# Designing a minibinder for N-acetylglucosamine-6-phosphate deacetylase

The target is N-acetylglucosamine-6-phosphate deacetylase from Clostridia.

Target sequence: MLIKNGLVFTKDFKFEKKDILIKDGIIEKVDDFIKADNIDENHIVDALGLKVIPGLTDIHFHGCVGYDFCDGTDEAISAMAKYQLSNGVTNICPATMTLPLERLKKICSVAANHKSGEGEAVLCGINLEGPFVSPHKCGAQNPEYVHKPDVEFLEELIKDSKGLTKLVTIAPEVNGAIDCIKALKDKISFSVGHTIANYNEAKLAFDMGANHITHLYNAMTGLTHREPGVVGAAAENERVMAEMICDGIHIHPAAIKAAFKMFGDDRIILISDSTMACGMPEGEYELGGLPVYLKDKAVRLKDGTLAGSATNVYECMVNIIKMGIPECSAIKAATYNPAKSIGILSECGTIEDGKRAGIVLIDENYDIKKVIR

Starting binder: MKKLKNFKFTDEKVEEFIEKFKKSPHGKSLEEFFKDNPELAEYLQELNKEGGEEPRKEMREIITEFIDARNENL

The two are predicted to dock like this:
Amino acid sequence: MLIKNGLVFTKDFKFEKKDILIKDGIIEKVDDFIKADNIDENHIVDALGLKVIPGLTDIHFHGCVGYDFCDGTDEAISAMAKYQLSNGVTNICPATMTLPLERLKKICSVAANHKSGEGEAVLCGINLEGPFVSPHKCGAQNPEYVHKPDVEFLEELIKDSKGLTKLVTIAPEVNGAIDCIKALKDKISFSVGHTIANYNEAKLAFDMGANHITHLYNAMTGLTHREPGVVGAAAENERVMAEMICDGIHIHPAAIKAAFKMFGDDRIILISDSTMACGMPEGEYELGGLPVYLKDKAVRLKDGTLAGSATNVYECMVNIIKMGIPECSAIKAATYNPAKSIGILSECGTIEDGKRAGIVLIDENYDIKKVIR
Amino acid sequence: MKKLKNFKFTDEKVEEFIEKFKKSPHGKSLEEFFKDNPELAEYLQELNKEGGEEPRKEMREIITEFIDARNENL
Repeated sequence: MLIKNGLVFTKDFKFEKKDILIKDGIIEKVDDFIKADNIDENHIVDALGLKVIPGLTDIHFHGCVGYDFCDGTDEAISAMAKYQLSNGVTNICPATMTLPLERLKKICSVAANHKSGEGEAVLCGINLEGPFVSPHKCGAQNPEYVHKPDVEFLEELIKDSKGLTKLVTIAPEVNGAIDCIKALKDKISFSVGHTIANYNEAKLAFDMGANHITHLYNAMTGLTHREPGVVGAAAENERVMAEMICDGIHIHPAAIKAAFKMFGDDRIILISDSTMACGMPEGEYELGGLPVYLKDKAVRLKDGTLAGSATNVYECMVNIIKMGIPECSAIKAATYNPAKSIGILSECGTIEDGKRAGIVLIDENYDIKKVIR
Repeated sequence: MKKLKNFKFTDEKVEEFIEKFKKSPHGKSLEEFFKDNPELAEYLQELNKEGGEEPRKEMREIITEFIDARNENL
């Protein structure tokens, strides 16, 4: 396949007019001009007037379209992967909830044996959100199964997933958290979240090897001028990447813009944090064994607390562009940054020679015209 | 496994909505389509409320058909 005349988001994080040659699902060449010699007309795509971006990567979602990753079935993974691909997300790293070890082992084993089919986003990893959260900041996590950080617990899941476990959420103030980070920081990324940690506790976790923030602002201590909290500690540490739910419900637009100024566009990761309610009509659904309610694009527990989302990363990317975030920064936060954060840049995250084909063609209204994977 | 049902036309009704969705603008989301077609949204909600293996399977099959229809055009 040859894609011609497109305005391509290049490895330099800017749009340039380029041609793209794809062979056997791999980007063979990106160049100003590629000759159409020996290429069948049926395999030439004219992208004139279209923007060409890398396939998006979502590193934090629990479900969509009536399925949840914790269902622990190949069917659930396939259905969610199809939905994600239909929205320009070509790489997925779904998240678990707080569950007993035997349930998590089953989920990880099923994921390890999953073969990403044609018309599906590629399953690139697993995000362990829980059980190492604070009992005081559970959110939708089941407090019955919350427990302190445990090295052997993580080692069993890393083994059963055949290395697909890419990151784990941890509350650094819980006994054993720092020791767990130090023991496993070279095998899995630690993401600070669902926590009551103060600045000093968060700073210590980052100094000891934690390098992520789970959904910045949400379920963590805020930035104040005498207690900067998790937000301040993360902003200060240039190695820390921050997830953000940019659905216009979880975070006010002014706070989104402030985060881009504090972190820069190299350190923001757009996530959906979607639930099985995403892509579904309004009504009652489930998250972590608890009833949740979808109304007015918001997913809430019975008491009104937000509990995941009903959005996708493509919508989030478009939302922040419309809020005034520079387009190239928004695309980078939905493509390069998430792929870098989970260590998959060698495979995807940019349009470059040698990477897997994962390409989205969009028009001036941000309508998706073609998805190539 | 589908139960034997008196309404083959129930499957025909779903097919009518699938065809309507295929003809809608590419930018229209599933959520927008359900909002514009409240009888379909209500049917899916009733399957969800009923619960159990068979209603859940039917709901999931219908949703998968809409996703497949979108993916045919991308």

All structures and binding effects here are computed predictions, with no experimental measurement behind them.

1. What happens with Gly27Glu+Arg60Glu+Leu74Tyr in the binder? Gly27 grazes target Asp367, Arg60 contacts target Gly66 and Tyr67 and forms a salt bridge with Asp71, and Leu74 rests on target Ser86, Ile368 and Val371. Predicted affinity is far lower. Tyr74 gains contacts, but Glu27 brings negative charge beside target Asp367 and Glu60 loses the salt bridge, so electrostatics may be responsible.

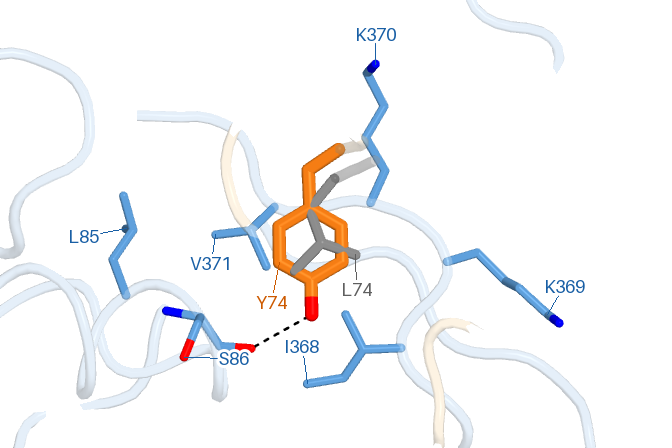
Leu74Tyr near target Ser86, Ile368 and Val371, with the old side chain gray, the new one orange and target residues blue. These views use one predicted model apiece and draw its polar contacts as dashes; the text follows the consensus of the predictions, so the two can differ.

2. How does Ile67Asp+Asn71Ala fare, given that Ile67 lies against target Val65, Lys82 and Tyr83, and Asn71 hydrogen-bonds to that lysine's backbone? The pair is predicted to be strongly deleterious. Asp67 hydrogen-bonds to target Tyr83 and Ser86, while Ala71 loses the backbone bond. Placing a carboxylate against a largely nonpolar patch probably costs more than the new bonds repay.

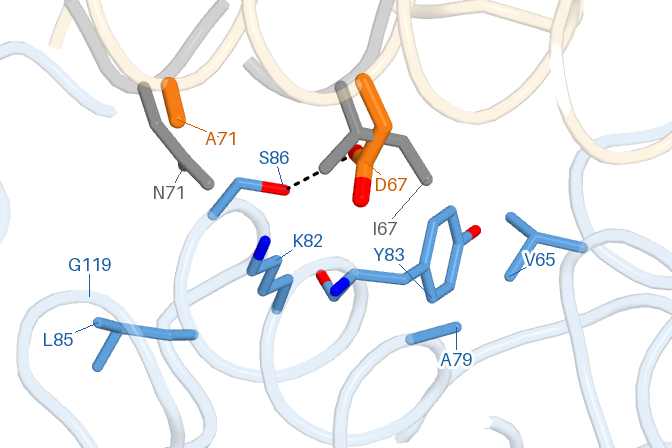
Ile67Asp+Asn71Ala near target Val65, Lys82, Tyr83 and Ser86.

3. What about Glu65Ala+Ile67Val, which replaces a glutamate without lasting target contact and shortens the same isoleucine? The predicted effect is positive, and this becomes the current lead. Val67 keeps target Lys82 and Tyr83 but leaves Val65, and binder Ala65 has no steady partner. These contacts do not explain the gain.

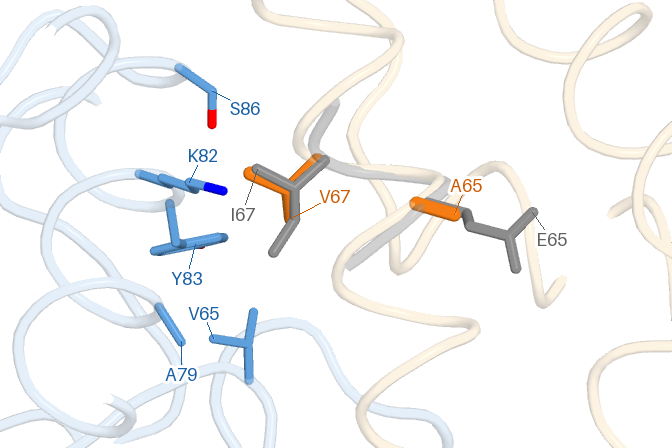
Glu65Ala+Ile67Val with target Val65, Lys82 and Tyr83.

4. What follows from Leu30Gln+Phe34Tyr+Asn48Asp? Leu30 touches target Tyr83 and Gly279, Phe34 covers target Met280 and Pro281, and Asn48 meets target Tyr285 and bonds to the Glu284 backbone. The set is predicted to impair binding severely. Tyr34 adds a hydrogen bond to the target's Gly279 backbone, but Gln30 and Asp48 hardly reach their partners, which may account for the loss.

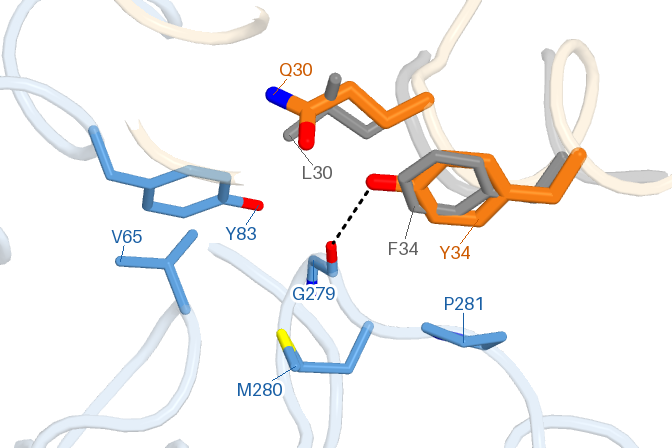
Leu30Gln+Phe34Tyr near target Tyr83, Gly279, Met280 and Pro281.

5. And Phe34Tyr+Gln45Phe? Both original residues lean on target Pro281, and Gln45 also bonds to the target's Glu282 backbone. Predicted affinity is much lower than the current lead's. Tyr34 again bonds to target Gly279, whereas Phe45 sits loosely and cannot replace glutamine's hydrogen bond. That is a plausible cause, though neither change is isolated.

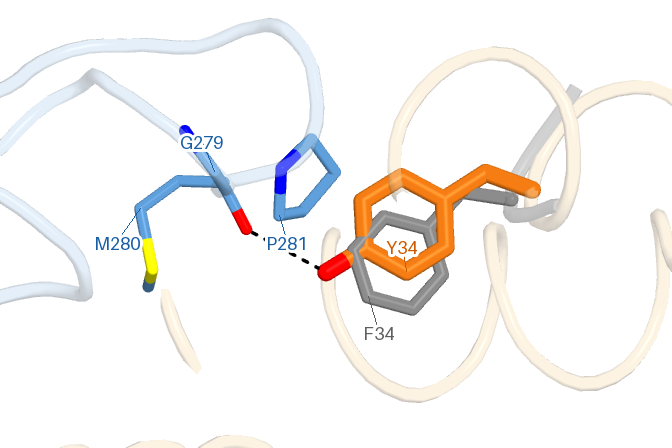
Phe34Tyr beside target Gly279, Met280 and Pro281.

6. What does Lys8Asp+Ile63Val+Asp68Glu do? Lys8 has no regular target partner, Ile63 touches target Val65 and Met280, and Asp68 pairs with target Lys82. The combination is predicted to be neutral and is not kept. Val63 preserves the packing and Glu68 the salt bridge, suggesting that similar chemistry suffices at both sites.

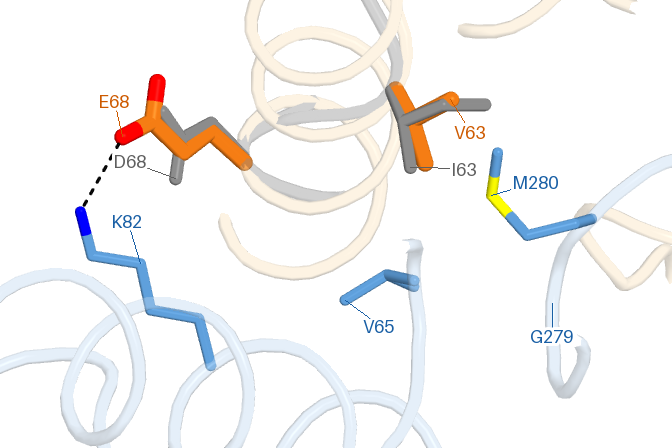
Ile63Val+Asp68Glu near target Val65, Lys82 and Met280.

7. How about Arg60Gln+Asp68Tyr, at the residues paired with target Asp71 and Lys82? This is predicted to be harmful. Gln60 retains the contacts with target Gly66 and Tyr67, but Tyr68 finds no stable partner. Both salt bridges disappear, which likely explains the decline.

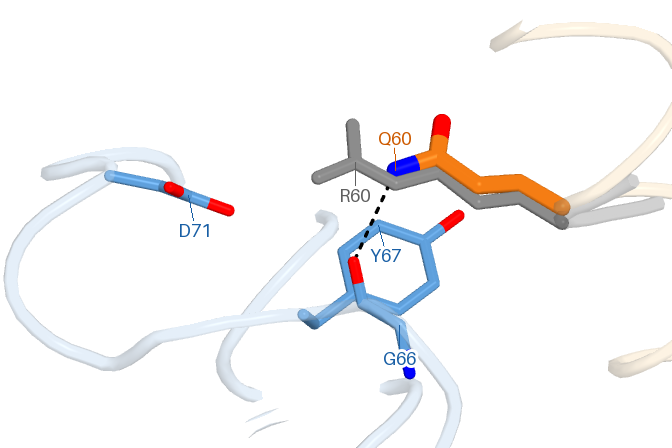
Arg60Gln beside target Gly66, Tyr67 and Asp71.

8. Where does His26Phe+Phe34Leu+Val67Ile take us? His26 brushes target Ile368 and Lys369, Phe34 covers target Met280 and Pro281, and Val67 meets target Lys82 and Tyr83. The predicted effect is strongly negative. Phe26 and Ile67 both add packing, yet Leu34 loses its hold on the target. Position 34 may need the reach of an aromatic ring.

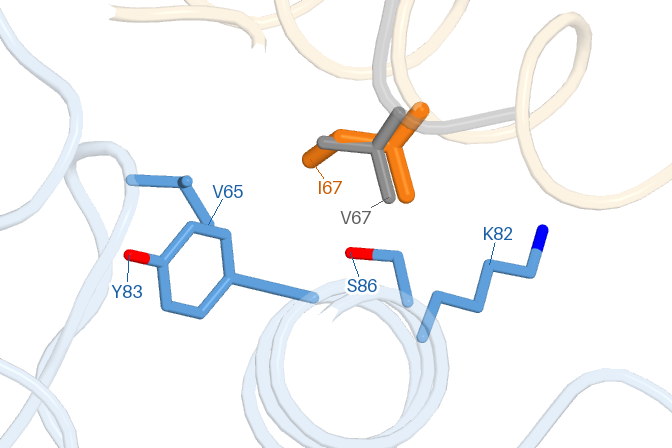
Val67Ile near target Val65, Lys82, Tyr83 and Ser86.

9. What would you expect from His26Leu+Gly27Ser+Phe34Tyr? The two loop residues only skim target Asp367 to Lys369, while Phe34 sits on target Met280 and Pro281. Predicted affinity is higher, giving a new current lead. Leu26 settles against target Ile368 and Lys369, Ser27 against target Asp367, and Tyr34 bonds to the target's Gly279 backbone. Any of these may contribute, and the losses in trials 4 and 5 now seem more likely due to the changes accompanying Tyr34.

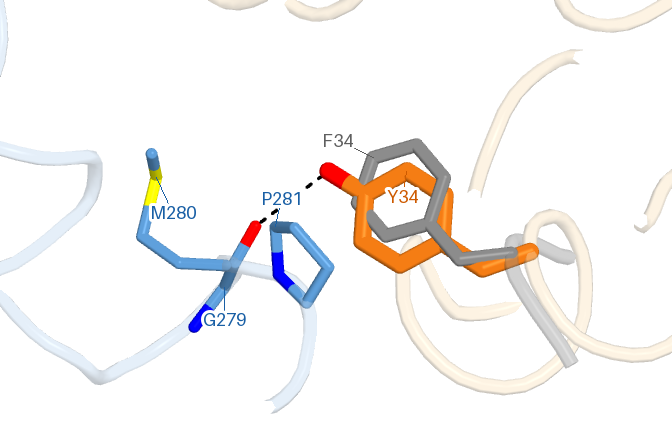
Phe34Tyr with target Gly279, Met280 and Pro281.

10. What comes of Ala41Leu+Met59Gln+Thr64Val+Phe66Leu? Ala41 grazes target Pro281, Met59 touches target Met280, Thr64 skims target Tyr67, Ala79 and Lys82, and Phe66 has no steady target contact. The set is predicted to improve binding and is carried forward. Val64 nestles against target Val65, Tyr67 and Ala79, and Gln59 adds a hydrogen bond to target Tyr285, while neither leucine gains contacts. The added packing and bond may outweigh Arg60's loss of its salt bridge and backbone bond.

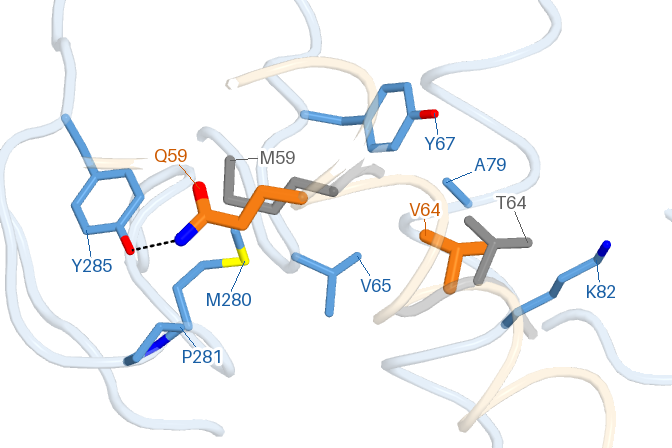
Met59Gln+Thr64Val near target Val65, Tyr67, Ala79, Met280 and Tyr285.

11. How does Lys8Asp+Asp68Glu compare, with Lys8 outside the interface and Asp68 paired with target Lys82? It is predicted to be harmless but no better, so the current lead stays. Asp8 remains unengaged and Glu68 keeps the salt bridge, so either acid apparently serves at position 68.

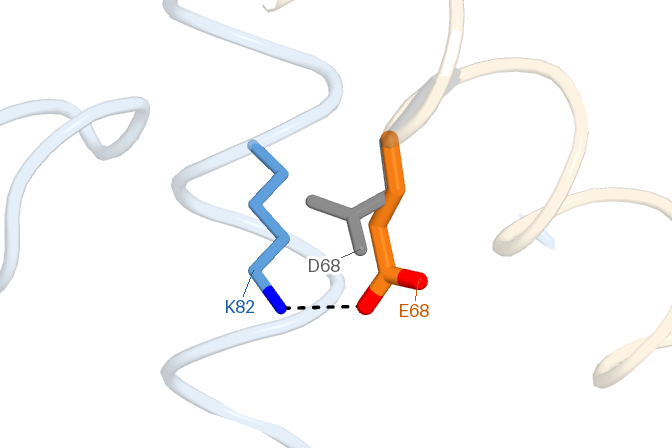
Asp68Glu beside target Lys82.

12. What of Tyr34Leu+Asn48Ser+Glu61His+Val67Tyr? Tyr34 holds target Gly279 to Pro281, Asn48 bonds to target Glu284, Glu61 lies near the like-charged target Glu75, and Val67 touches target Lys82. Together the changes are predicted to be very harmful. His61 bonds to target Glu75 and the binder's new Tyr67 finds packing, but Leu34 disengages and Ser48 loses the backbone bond. As in trials 4 and 8, a looser grip on the target's 279–285 stretch is a likely cause.

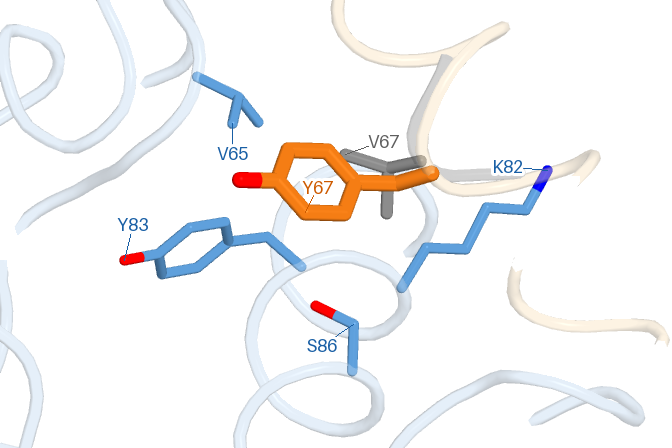
Val67Tyr near target Val65, Lys82, Tyr83 and Ser86.

13. What is the effect of Lys2Ile+Glu58Gln, at two residues without persistent target contacts? Predicted affinity is about the same, and the current lead stands. Neither replacement engages the target, which presumably explains why.

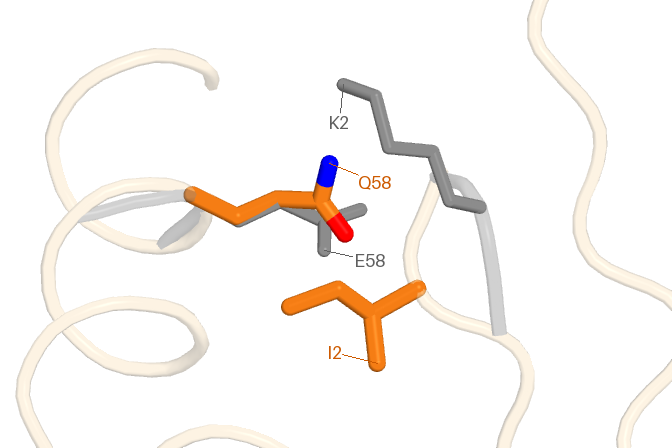
Lys2Ile+Glu58Gln, with no target residue close enough to draw.

14. And Glu53Pro+Asp68Glu, where Glu53 has no steady target partner and Asp68 pairs with target Lys82? The predicted effect is neutral, and neither change is adopted. Pro53 stays off the interface and Glu68 maintains the salt bridge. Binder Glu31 and Gln59 lose their hydrogen bonds to the target, hinting that these are dispensable.

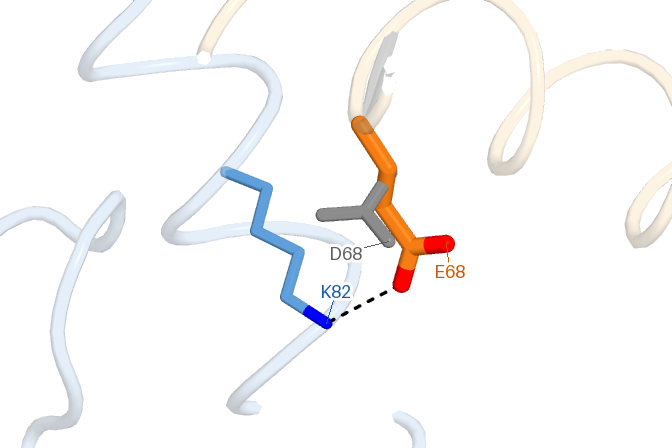
Asp68Glu with target Lys82.

15. What results from Asn6Gly+Ile63Val+Val67Ile+Asp68Glu? Asn6 lacks a regular target contact, Ile63 touches target Val65 and Met280, and Val67 and Asp68 meet target Lys82. Predicted affinity is essentially unchanged, as is the current lead. Val63 and Glu68 keep their partners, and Ile67 adds target Val65 and Tyr83. This helix face seems to accept conservative changes.

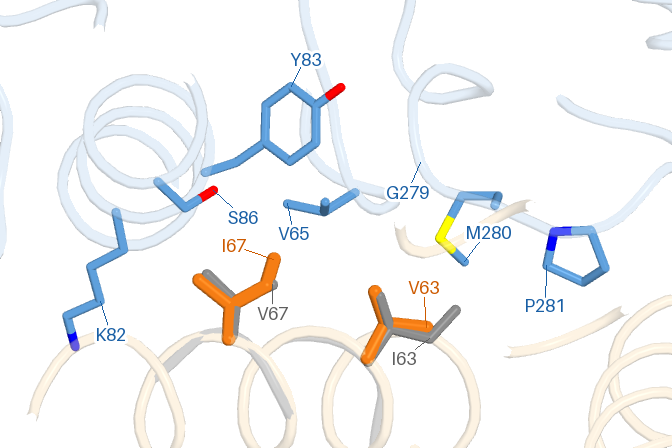
Ile63Val+Val67Ile near target Val65, Lys82, Tyr83 and Met280.

16. How does Leu26Glu+Glu31His+Leu44Phe+Ile63Ala turn out? Leu26 rests on target Ile368, Glu31 bonds to target Gly279, Leu44 brushes target Pro281, and Ile63 touches target Val65 and Met280. The set is predicted to be deleterious. Phe44 gains target Met280 and Pro281, and Ala63 keeps its partners, but Glu26 nearly loses contact and His31 trades the backbone bond for contact with target Lys297. Less nonpolar surface at positions 26 and 63 may contribute, as may contacts lost by binder Gln45 and Gln59.

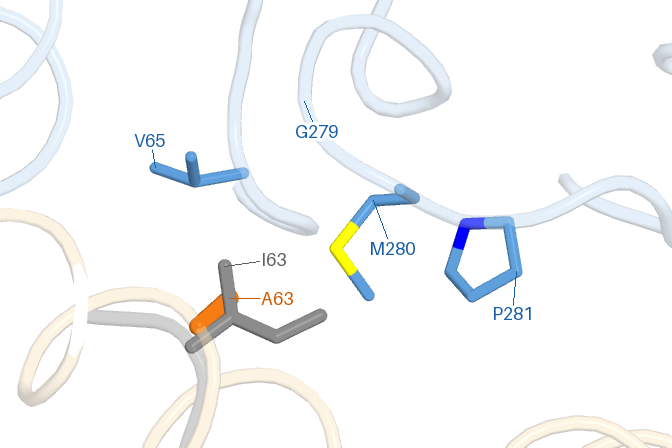
Ile63Ala near target Val65, Gly279, Met280 and Pro281.

The best design overall comes from trial 10 and combines the changes of trials 3, 9 and 10. Its predicted affinity is far higher than the starting binder's, and its interface is modelled with confidence.

Final binder: MKKLKNFKFTDEKVEEFIEKFKKSPLSKSLEEFYKDNPELLEYLQELNKEGGEEPRKEQREIIVALVDARNENL

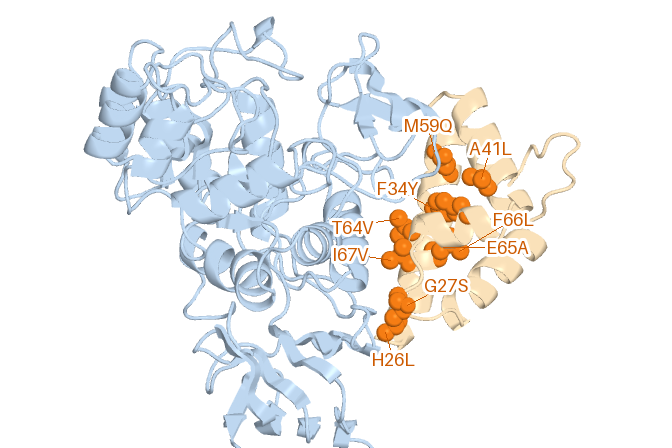
The final complex, with the target pale blue, the binder pale orange and side chains that differ from the start as orange spheres.

So what does this target want from a binder? Along target residues 279–285, the predictions favor an aromatic ring at binder position 34, with tyrosine adding a backbone hydrogen bond, and amides at 45 and 48 that reach the target's backbone. Around target Val65, Ala79, Tyr83 and Met280, they favor nonpolar binder residues: leucine at 30, valine at 64, and valine or isoleucine at 63 and 67. Either acid at 68 suits target Lys82. The best design also uses Leu26, Ser27 and Leu74 near target residues 367–371, Gln59 beside target Tyr285, and Arg60 against target Tyr67.

Because the changes came in groups, these preferences remain inferences. With that caution, the predictions argue against acids at binder positions 26, 27, 48, 60 and 67, against leucine at 34, and against giving up the backbone hydrogen bonds made by 45 and 48, even when contacts are gained elsewhere.